Side-chain edits in a minibinder against a Staphylococcus aureus deacetylase

The target is the NodB homology domain of poly-beta-1,6-N-acetyl-D-glucosamine N-deacetylase from Staphylococcus aureus: RSVWINFDDMDETIYENAYPILKKYKIPATGFIITGHVGEENFHNLDMISKKELKEMYKTGLWEFETHTHDLHNLSKNNKSKLMKASEATIIKDLNKSEKYLTKNFKKSQKTIAYPYGLMNDDKLPVIKKAGLKYGFSLEEKAVTPNSNDYYIPRILISDDAFEHLIKRWDGFHEKD

The starting design is a 63-residue minibinder: MKLLLSLKEVKKIYEAGKKGESYNGYSPDPKIYALVFTSKTKNGEKFLKKYIKKNIEEYKKEQ

Modelled complex:
């Protein structure tokens, strides 16, 4: 049973709290970056990880960085993201900026998006493909399997509920203290 | 077969499974748990600390 650890938003708390732990144990991780807001202070009450810090993380060989859009994420508790509301032309332009940022700063992109709030309209998934992306990750409490939709692949958001229902009982590593 | 995967490895396993093929010791129908953490949840940080201490240290002892 295998696990892939990844992070959305990529604010300073991830650099301060998660990164040292992952580095100590040499654990691979993926960060989904809002590329238009790297290093920005007080972006919706979050201080975003700086480019310098991202490059430090990248140099460990443990981190991969992919898009959480360039500027189509509103960090409010709204049920709809800027991505869901945007026109096809706006989505393509945004994702092209994001992919350019990733290739310029981190050598490559794996053409992978994590959707803001894990949500995307079914009828707009072809726009993600048209923008040149190959994979899109959502949020659902189930495993990745070969039967997943390439543009709507499930991820489990770690909360107390997910821990109790899926992770603790799945017989993964261990359920001990 | 690795317990803790990079995105690159997830994608290779996933694509092989779509073809009915194994990859690097994984069956053609593997289950991969994609666990995502966000900045706004203290439960995510709590889980990461518990996950690392409990499971990774035990995993490395078995190597």
């Amino acid at each position: 049973r295998s696990v892939w650890i990844n992070f959305d938003d990529m604010d300073e708390t991830i650099y301060e709290n998660a990164y040292p732990i992952l580095k100590k144990y040499k654990i691979p991780a993926t960060g989904f970056i809002i590329t238009g807001h790297v290093g920005e202070e007080n972006f919706h009450n979050l201080d975003m990880i700086s480019k310098k810090e991202l490059k430090e993380m990248y140099k460990t060989g443990l981190w991969e960085f992919e898009t959480h859009t360039h500027d189509l994420h509103n960090l409010s508790k709204n049920n709809k993201s800027k991505l869901m509301k945007a026109s096809e032309a706006t989505i393509i332009k945004d994702l092209n900026k994001s992919e350019k940022y990733l290739t310029k700063n981190f050598k490559k992109s794996q053409k992978t998006i994590a959707y803001p709030y894990g949500l995307m309209n079914d009828d707009k998934l072809p726009v993600i493909k048209k923008a040149g992306l190959k994979y899109g990750f959502s949020l659902e409490e189930k495993a990745v399997t070969p039967n997943s939709n390439d543009y709507y692949i499930p991820r489990i958001l770690i909360s107390d509920d997910a821990f109790e229902h899926l992770i603790k009982r799945w017989d993964g590593f261990h359920e001990k203290d | 077969m690795k317990l803790l995967l990079s995105l690159k490895e997830v994608k290779k396993i996933y694509e092989a499974g779509k073809k009915g093929e194994s990859y690097n010791g994984y069956s053609p129908d593997p289950k991969i748990y994609a666990l995502v953490f966000t900045s706004k949840t203290k439960n995510g940080e709590k889980f990461l600390k518990k996950y690392i201490k409990k499971n990774i240290e035990e995993y490395k002892k078995e190597q």

The site centres on two target strands, S2 to D8 and I153 to L157. The binder's strand, I32 to F37, lies between them and forms backbone hydrogen bonds with both. Its N-terminal loop runs along target S2 and V3, its first helix covers target W4, Y135 and the loop around P146, and its second helix meets helical target residues including I21, Y25 and F163.

All structures and binding effects here are computed estimates that only experiments could confirm. Each step edits the incumbent, the best design so far, and is judged against it.

Step 1 is V10L, in the first helix, where the valine rests against target W4. The variant's predicted affinity drops sharply. No reliable bound structure emerges, so there are no contacts to explain the loss, and the starting design remains the incumbent.

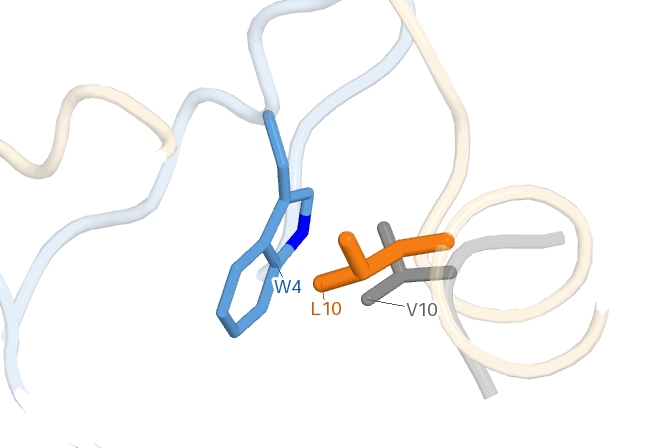
V10L beside target W4, with the old side chain in gray, the new one in orange and the target in blue. Throughout, dashed lines are the polar contacts of just the one model drawn; the text goes by what most predictions agree on, which may be fewer bonds.

Step 2 is K54E, reversing a charge on the second helix, where the lysine has no lasting target contact. The computed outcome is a slight improvement in engagement, and the edit is kept. The glutamate has no lasting contact either, so any benefit may be indirect, perhaps through overall charge.

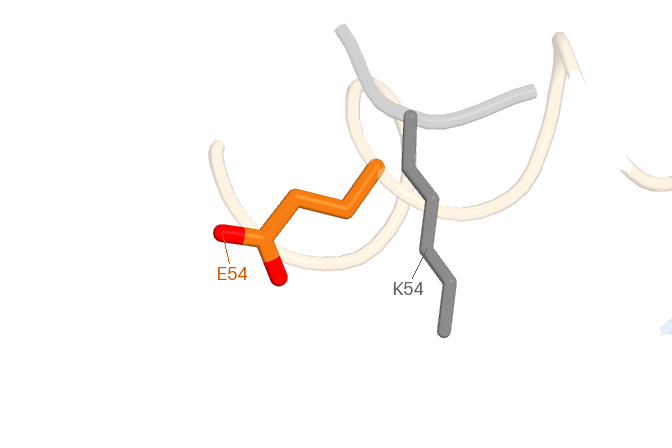
K54E, with the old binder overlaid on the new pose and no target residue near enough to draw.

Step 3 is L4F, in the N-terminal loop, where the leucine touches target V3 and I27. The mutant should bind about as well as the incumbent, and is set aside. The ring keeps both partners and adds target I5 and P28, but binder P30 and K31 lose packing, which may offset the wider coverage.

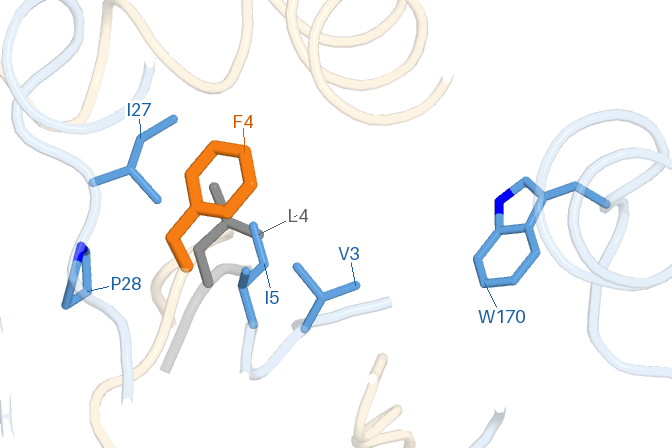
L4F among target V3, I5, I27, P28 and W170.

Step 4 is I52Y, at a second-helix position with no consistent target contact in the incumbent. With I52Y in place, predicted binding falls, and isoleucine stays. The tyrosine reaches target Y25, while binder L4 loses target V3. Accommodating the larger ring may disturb packing elsewhere.

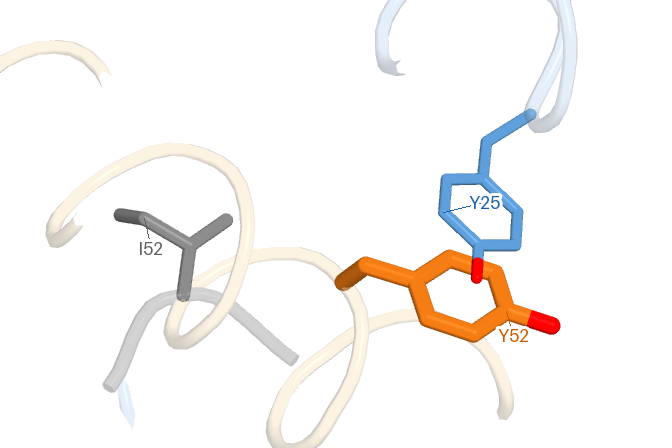
I52Y beside target Y25, with the old binder overlaid on the new pose.

Step 5 combines L4F, K31P, T38S and G44I. Binder L4 touches target V3 and I27, loop residue K31 touches target A143, strand residue T38 grazes target D8, D9 and L157, and G44 in the second helix has no regular partner. The variant's predicted affinity increases, and all four edits are carried forward.

The pose shifts. Binder F4 lies against target I5, I27 and P28, P31 only brushes the target, and S38 makes no lasting contact. Binder I44 now meets target F7 and L22. Replacing glycine with isoleucine could both steady the helix and bury hydrophobic surface, but this edit is not isolated, and L4F alone was neutral, so the credit belongs to the set.

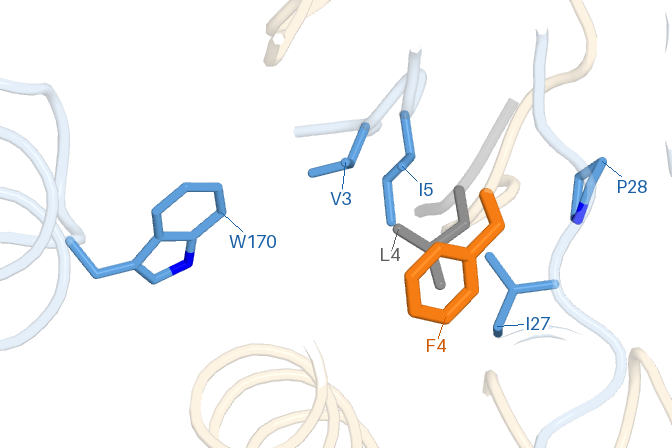
L4F with target V3, I5, I27, P28 and W170 around it.

Step 6 tries V10L on the new incumbent, whose valine still touches target W4. The computed outcome is essentially no change in engagement, and valine stays. Leucine reaches target F137 as well as W4. Since it fits here, the loss in step 1 probably depends on the surrounding design and not on size alone.

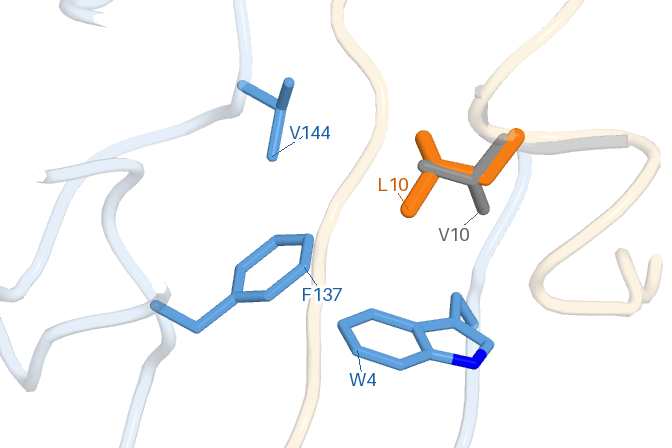
V10L near target W4, F137 and V144.

Step 7 is I32F, at the start of the strand, where the isoleucine's backbone pairs with that of target V144. The mutant is expected to bind less avidly than the incumbent and is dropped. Phenylalanine touches target S2, W4 and V144, but the backbone hydrogen bond is gone, suggesting that the ring pulls this end of the strand out of position.

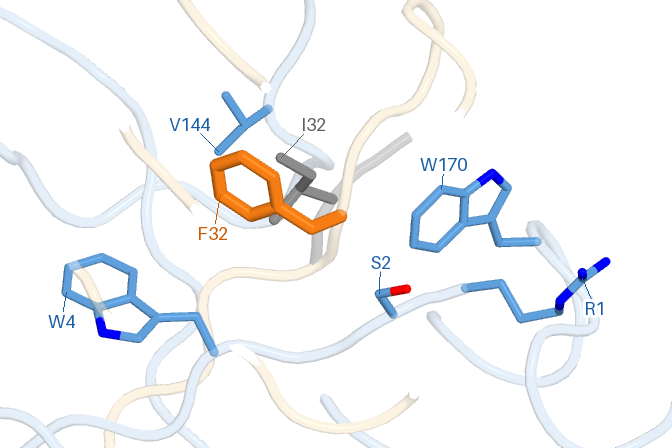
I32F among target R1, S2, W4, V144 and W170.

Step 8 is Y33F. This strand tyrosine touches target R1, A143 and F173 and makes backbone bonds to target S2 and W4. With Y33F in place, modelled binding stays level, and the incumbent stands. Phenylalanine loses target R1 but keeps the rest, so the hydroxyl appears dispensable.

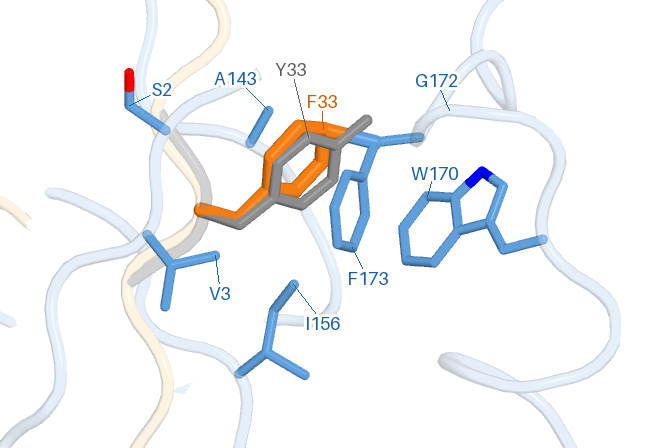
Y33F with nearby target residues including S2, A143, W170 and F173.

Step 9 is K2T, in the N-terminal loop, where the lysine's backbone hydrogen-bonds to target S2. The variant's predicted affinity decreases, so lysine is retained. Threonine leans on target V3 and loses that bond, while binder M1 and L3 form backbone bonds with target R1. The loop seems to settle into a less favorable pairing.

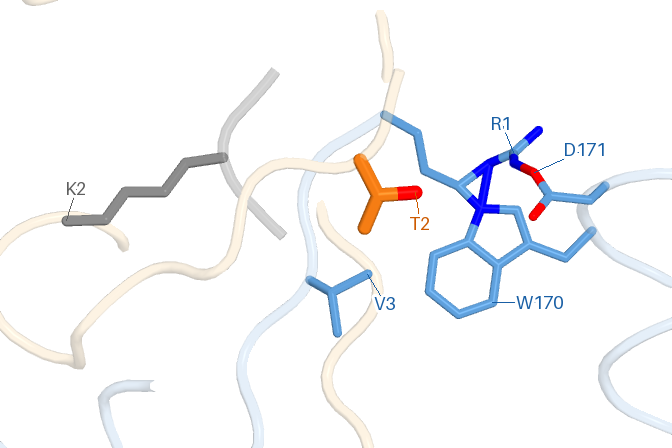
K2T near target R1, V3, W170 and D171, with the old binder overlaid on the new pose.

Step 10 is K8Y, in the first helix, where the lysine's backbone hydrogen-bonds to target E64. The predicted outcome is slightly better engagement, and this variant becomes the incumbent. Tyrosine makes the same backbone bond and nothing new, so the contacts leave the gain unexplained.

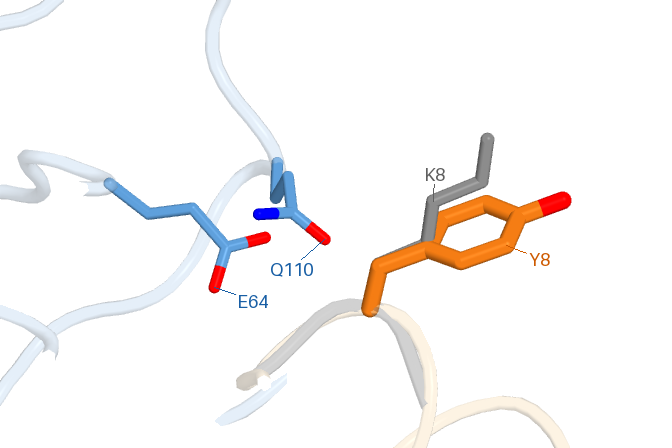
K8Y beside target E64 and Q110.

Step 11 returns to V10L, now with binder Y8 present and the valine still against target W4. The mutant should bind much as the incumbent does, and is not kept. Leucine again adds target F137, a contact that seems to bring little net benefit.

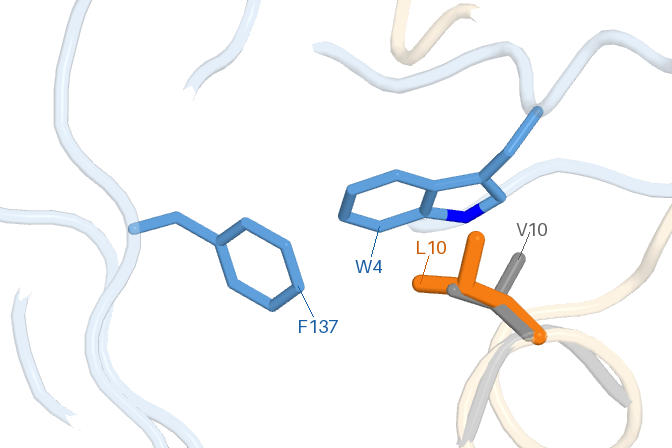
V10L beside target W4 and F137.

Step 12 is S39Q, in the loop after the strand. The serine hydrogen-bonds to target T13, touches T13 and I14, and bonds through its backbone to target N17. With S39Q in place, predicted binding holds level, and serine stays. Glutamine makes only a backbone bond to target T13. Neighbours may compensate, since binder T41 gains packing against target F7 and A18, and binder K42 forms a salt bridge with target D160.

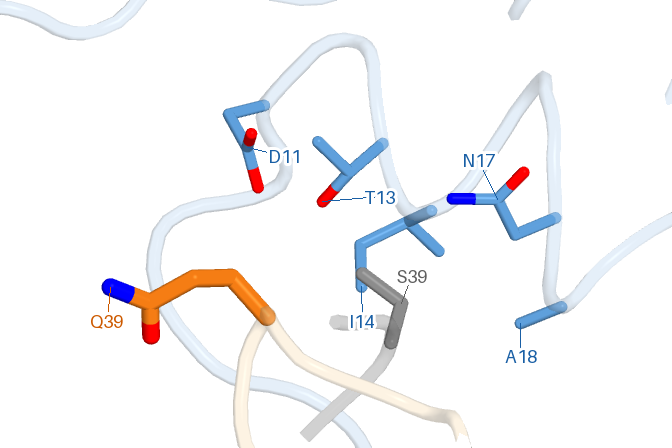
S39Q among target D11, T13, I14, N17 and A18.

Step 13 combines S6K, I32N, A34S and V36L. Loop residue S6 grazes target W4, P28 and E64. In the strand, I32 pairs with target V144, A34 with target I156, and V36 with target I156 and I158, the last two also touching target R155. The variant's computed affinity decreases, and none of the edits is kept.

Binder K6 reaches target P28 and G61, and N32 now pairs with target S2. Binder S34 takes over the backbone bonds to target S2 and W4 that Y33 made, and L36 takes over those from L35 to target W4 and N6. The strand has slipped by one residue. Because strand side chains point alternately to opposite faces, this changes their surroundings and plausibly explains the loss, though no single edit can be blamed.

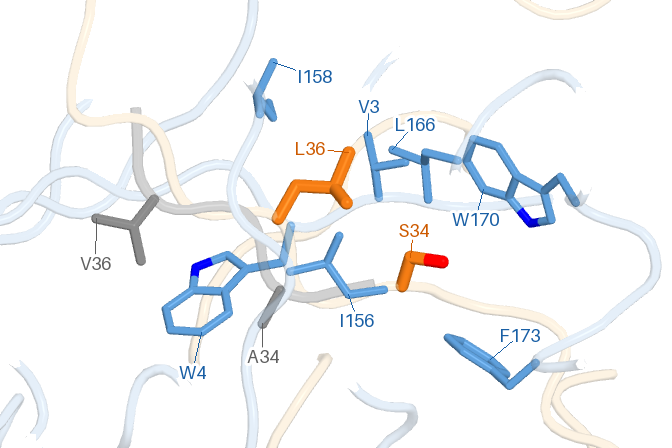
V36L and A34S near target V3, W4, I156, I158, L166 and F173, with the old binder overlaid on the new pose.

Step 14 is Y33D. The tyrosine has the contacts described in step 8, plus a hydrogen bond to target E175. The modelled outcome is no real change in engagement, so the incumbent stands. Aspartate keeps the backbone bonds, forms a salt bridge with target R1 and hydrogen-bonds to target W170. Backbone pairing may matter more here than an aromatic ring.

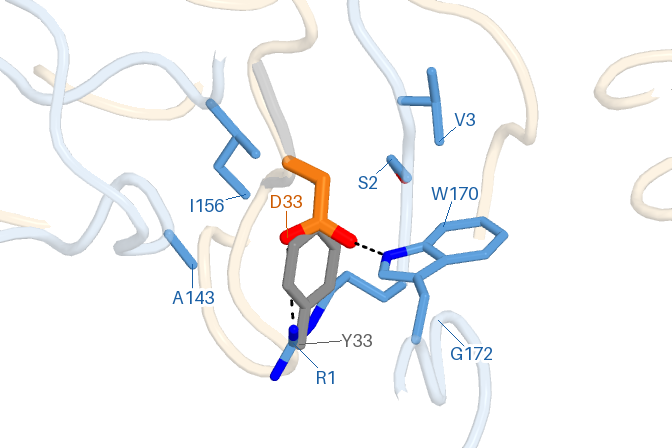
Y33D with nearby target residues including R1, S2, A143 and W170.

Step 15 combines Y8E, V10L, S22D and F47L. The backbone of Y8 bonds to target E64, V10 touches target W4, loop residue S22 has no regular partner, and F47 in the second helix spans target V3, F163 and W170. The mutant is expected to bind less avidly than the incumbent and is discarded.

Binder E8 gains a salt bridge with target K108 but sits near the like charge of target E64. Binder L10 adds target F137, D22 remains unengaged, and L47 retains only target F163. Lost aromatic packing and charge repulsion are both plausible causes, and this step cannot separate them.

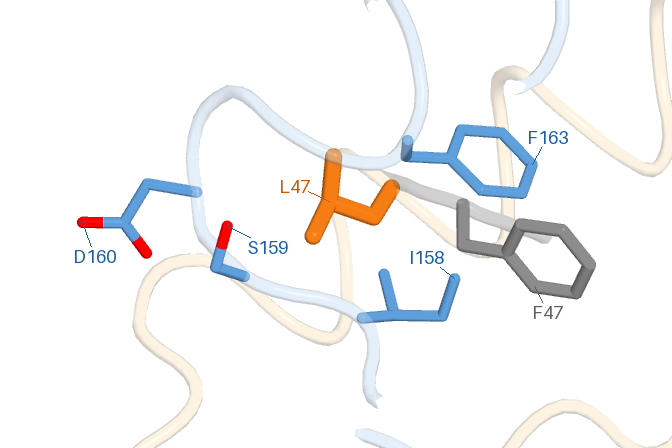
F47L near target I158, S159, D160 and F163, with the old binder overlaid on the new pose.

Step 16 repeats Y33F, this time removing a tyrosine that also hydrogen-bonds to target E175. With Y33F in place, predicted binding again stays level, and the edit is not adopted. The ring rests on target A143, L166 and W170 with the backbone bonds intact, supporting the view that this side chain can vary.

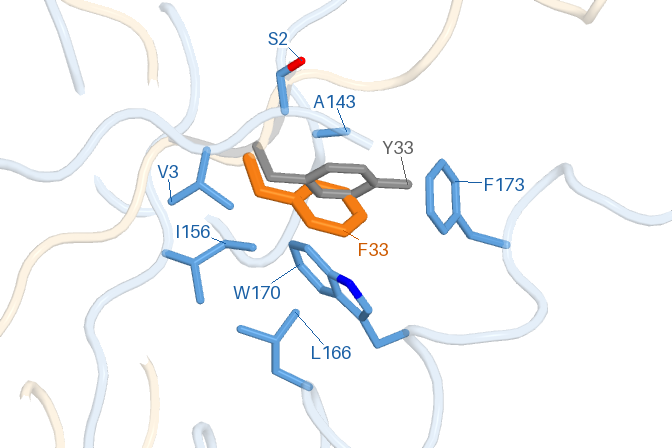
Y33F with nearby target residues including A143, L166, W170 and F173.

Step 17 combines V10M, Y14L, A34S and V36T. Binder V10 touches target W4, while Y14, also in the first helix, lies against target Y135, T145, P146 and I153 and hydrogen-bonds to target S148 and D150. Binder A34 and V36 pair with the target as before step 13. The variant's predicted affinity is maintained, and the incumbent stays.

Binder M10 adds target F137, while L14 loses the hydrogen bonds and touches only target V144, T145 and P146. Binder S34 and T36 keep the strand's register, and each hydrogen-bonds to target N6. These small polar replacements may make up for what the tyrosine supplied.

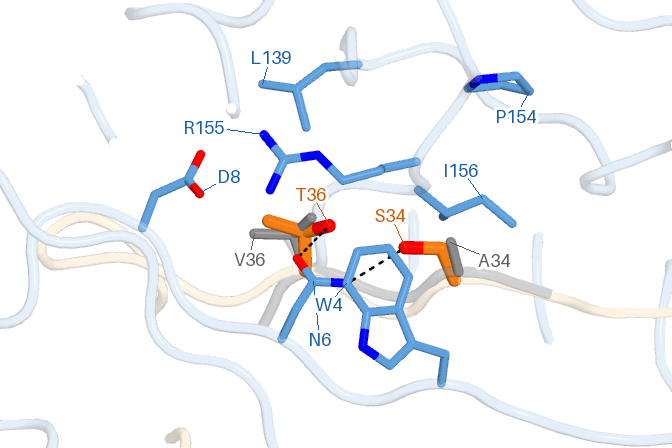
V36T and A34S among target W4, N6, D8, L139, P154, R155 and I156.

The best design is the one from step 10, which carries L4F, K8Y, K31P, T38S, G44I and K54E and is predicted to bind far better than the start: MKLFLSLYEVKKIYEAGKKGESYNGYSPDPPIYALVFSSKTKNIEKFLKKYIKENIEEYKKEQ

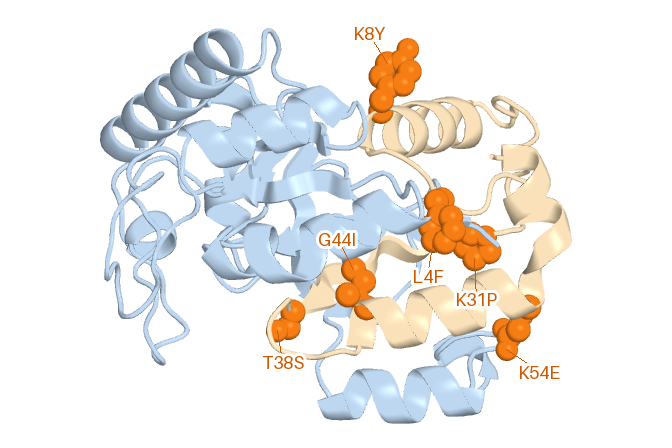
The whole final complex, with the target in pale blue, the binder in pale orange and the side chains that differ from the start as orange spheres.

Against this target, the predictions favor a binder strand, positions 32 to 37, held in register by backbone bonds to target S2, W4, N6, V144, I156 and I158. They prefer isoleucine to phenylalanine at 32, while 33 accepts tyrosine, phenylalanine or aspartate. The register holds with a small residue at 34 and a beta-branched one, valine or threonine, at 36. Binder L35 and F37 supply hydrophobic packing, though neither is varied.

Around the strand, the favored design places hydrophobic side chains at 4, 44 and 47, with F4 against target I5, I27 and P28, I44 against target F7 and L22, and F47 against target V3, F163 and W170. Support for these comes from combined edits. The first helix engages through L7, V10, K11 and Y14, and enlarging V10 brings no predicted gain. Tyrosine at 8 and glutamate at 54 are slightly favored over lysine without adding contacts.

The predictions disfavor threonine at 2, tyrosine at 52, the combination that slips the strand, and the one that shrinks F47 while placing an acid near target E64. Extra side-chain contact is not enough by itself, particularly when it costs an existing backbone hydrogen bond.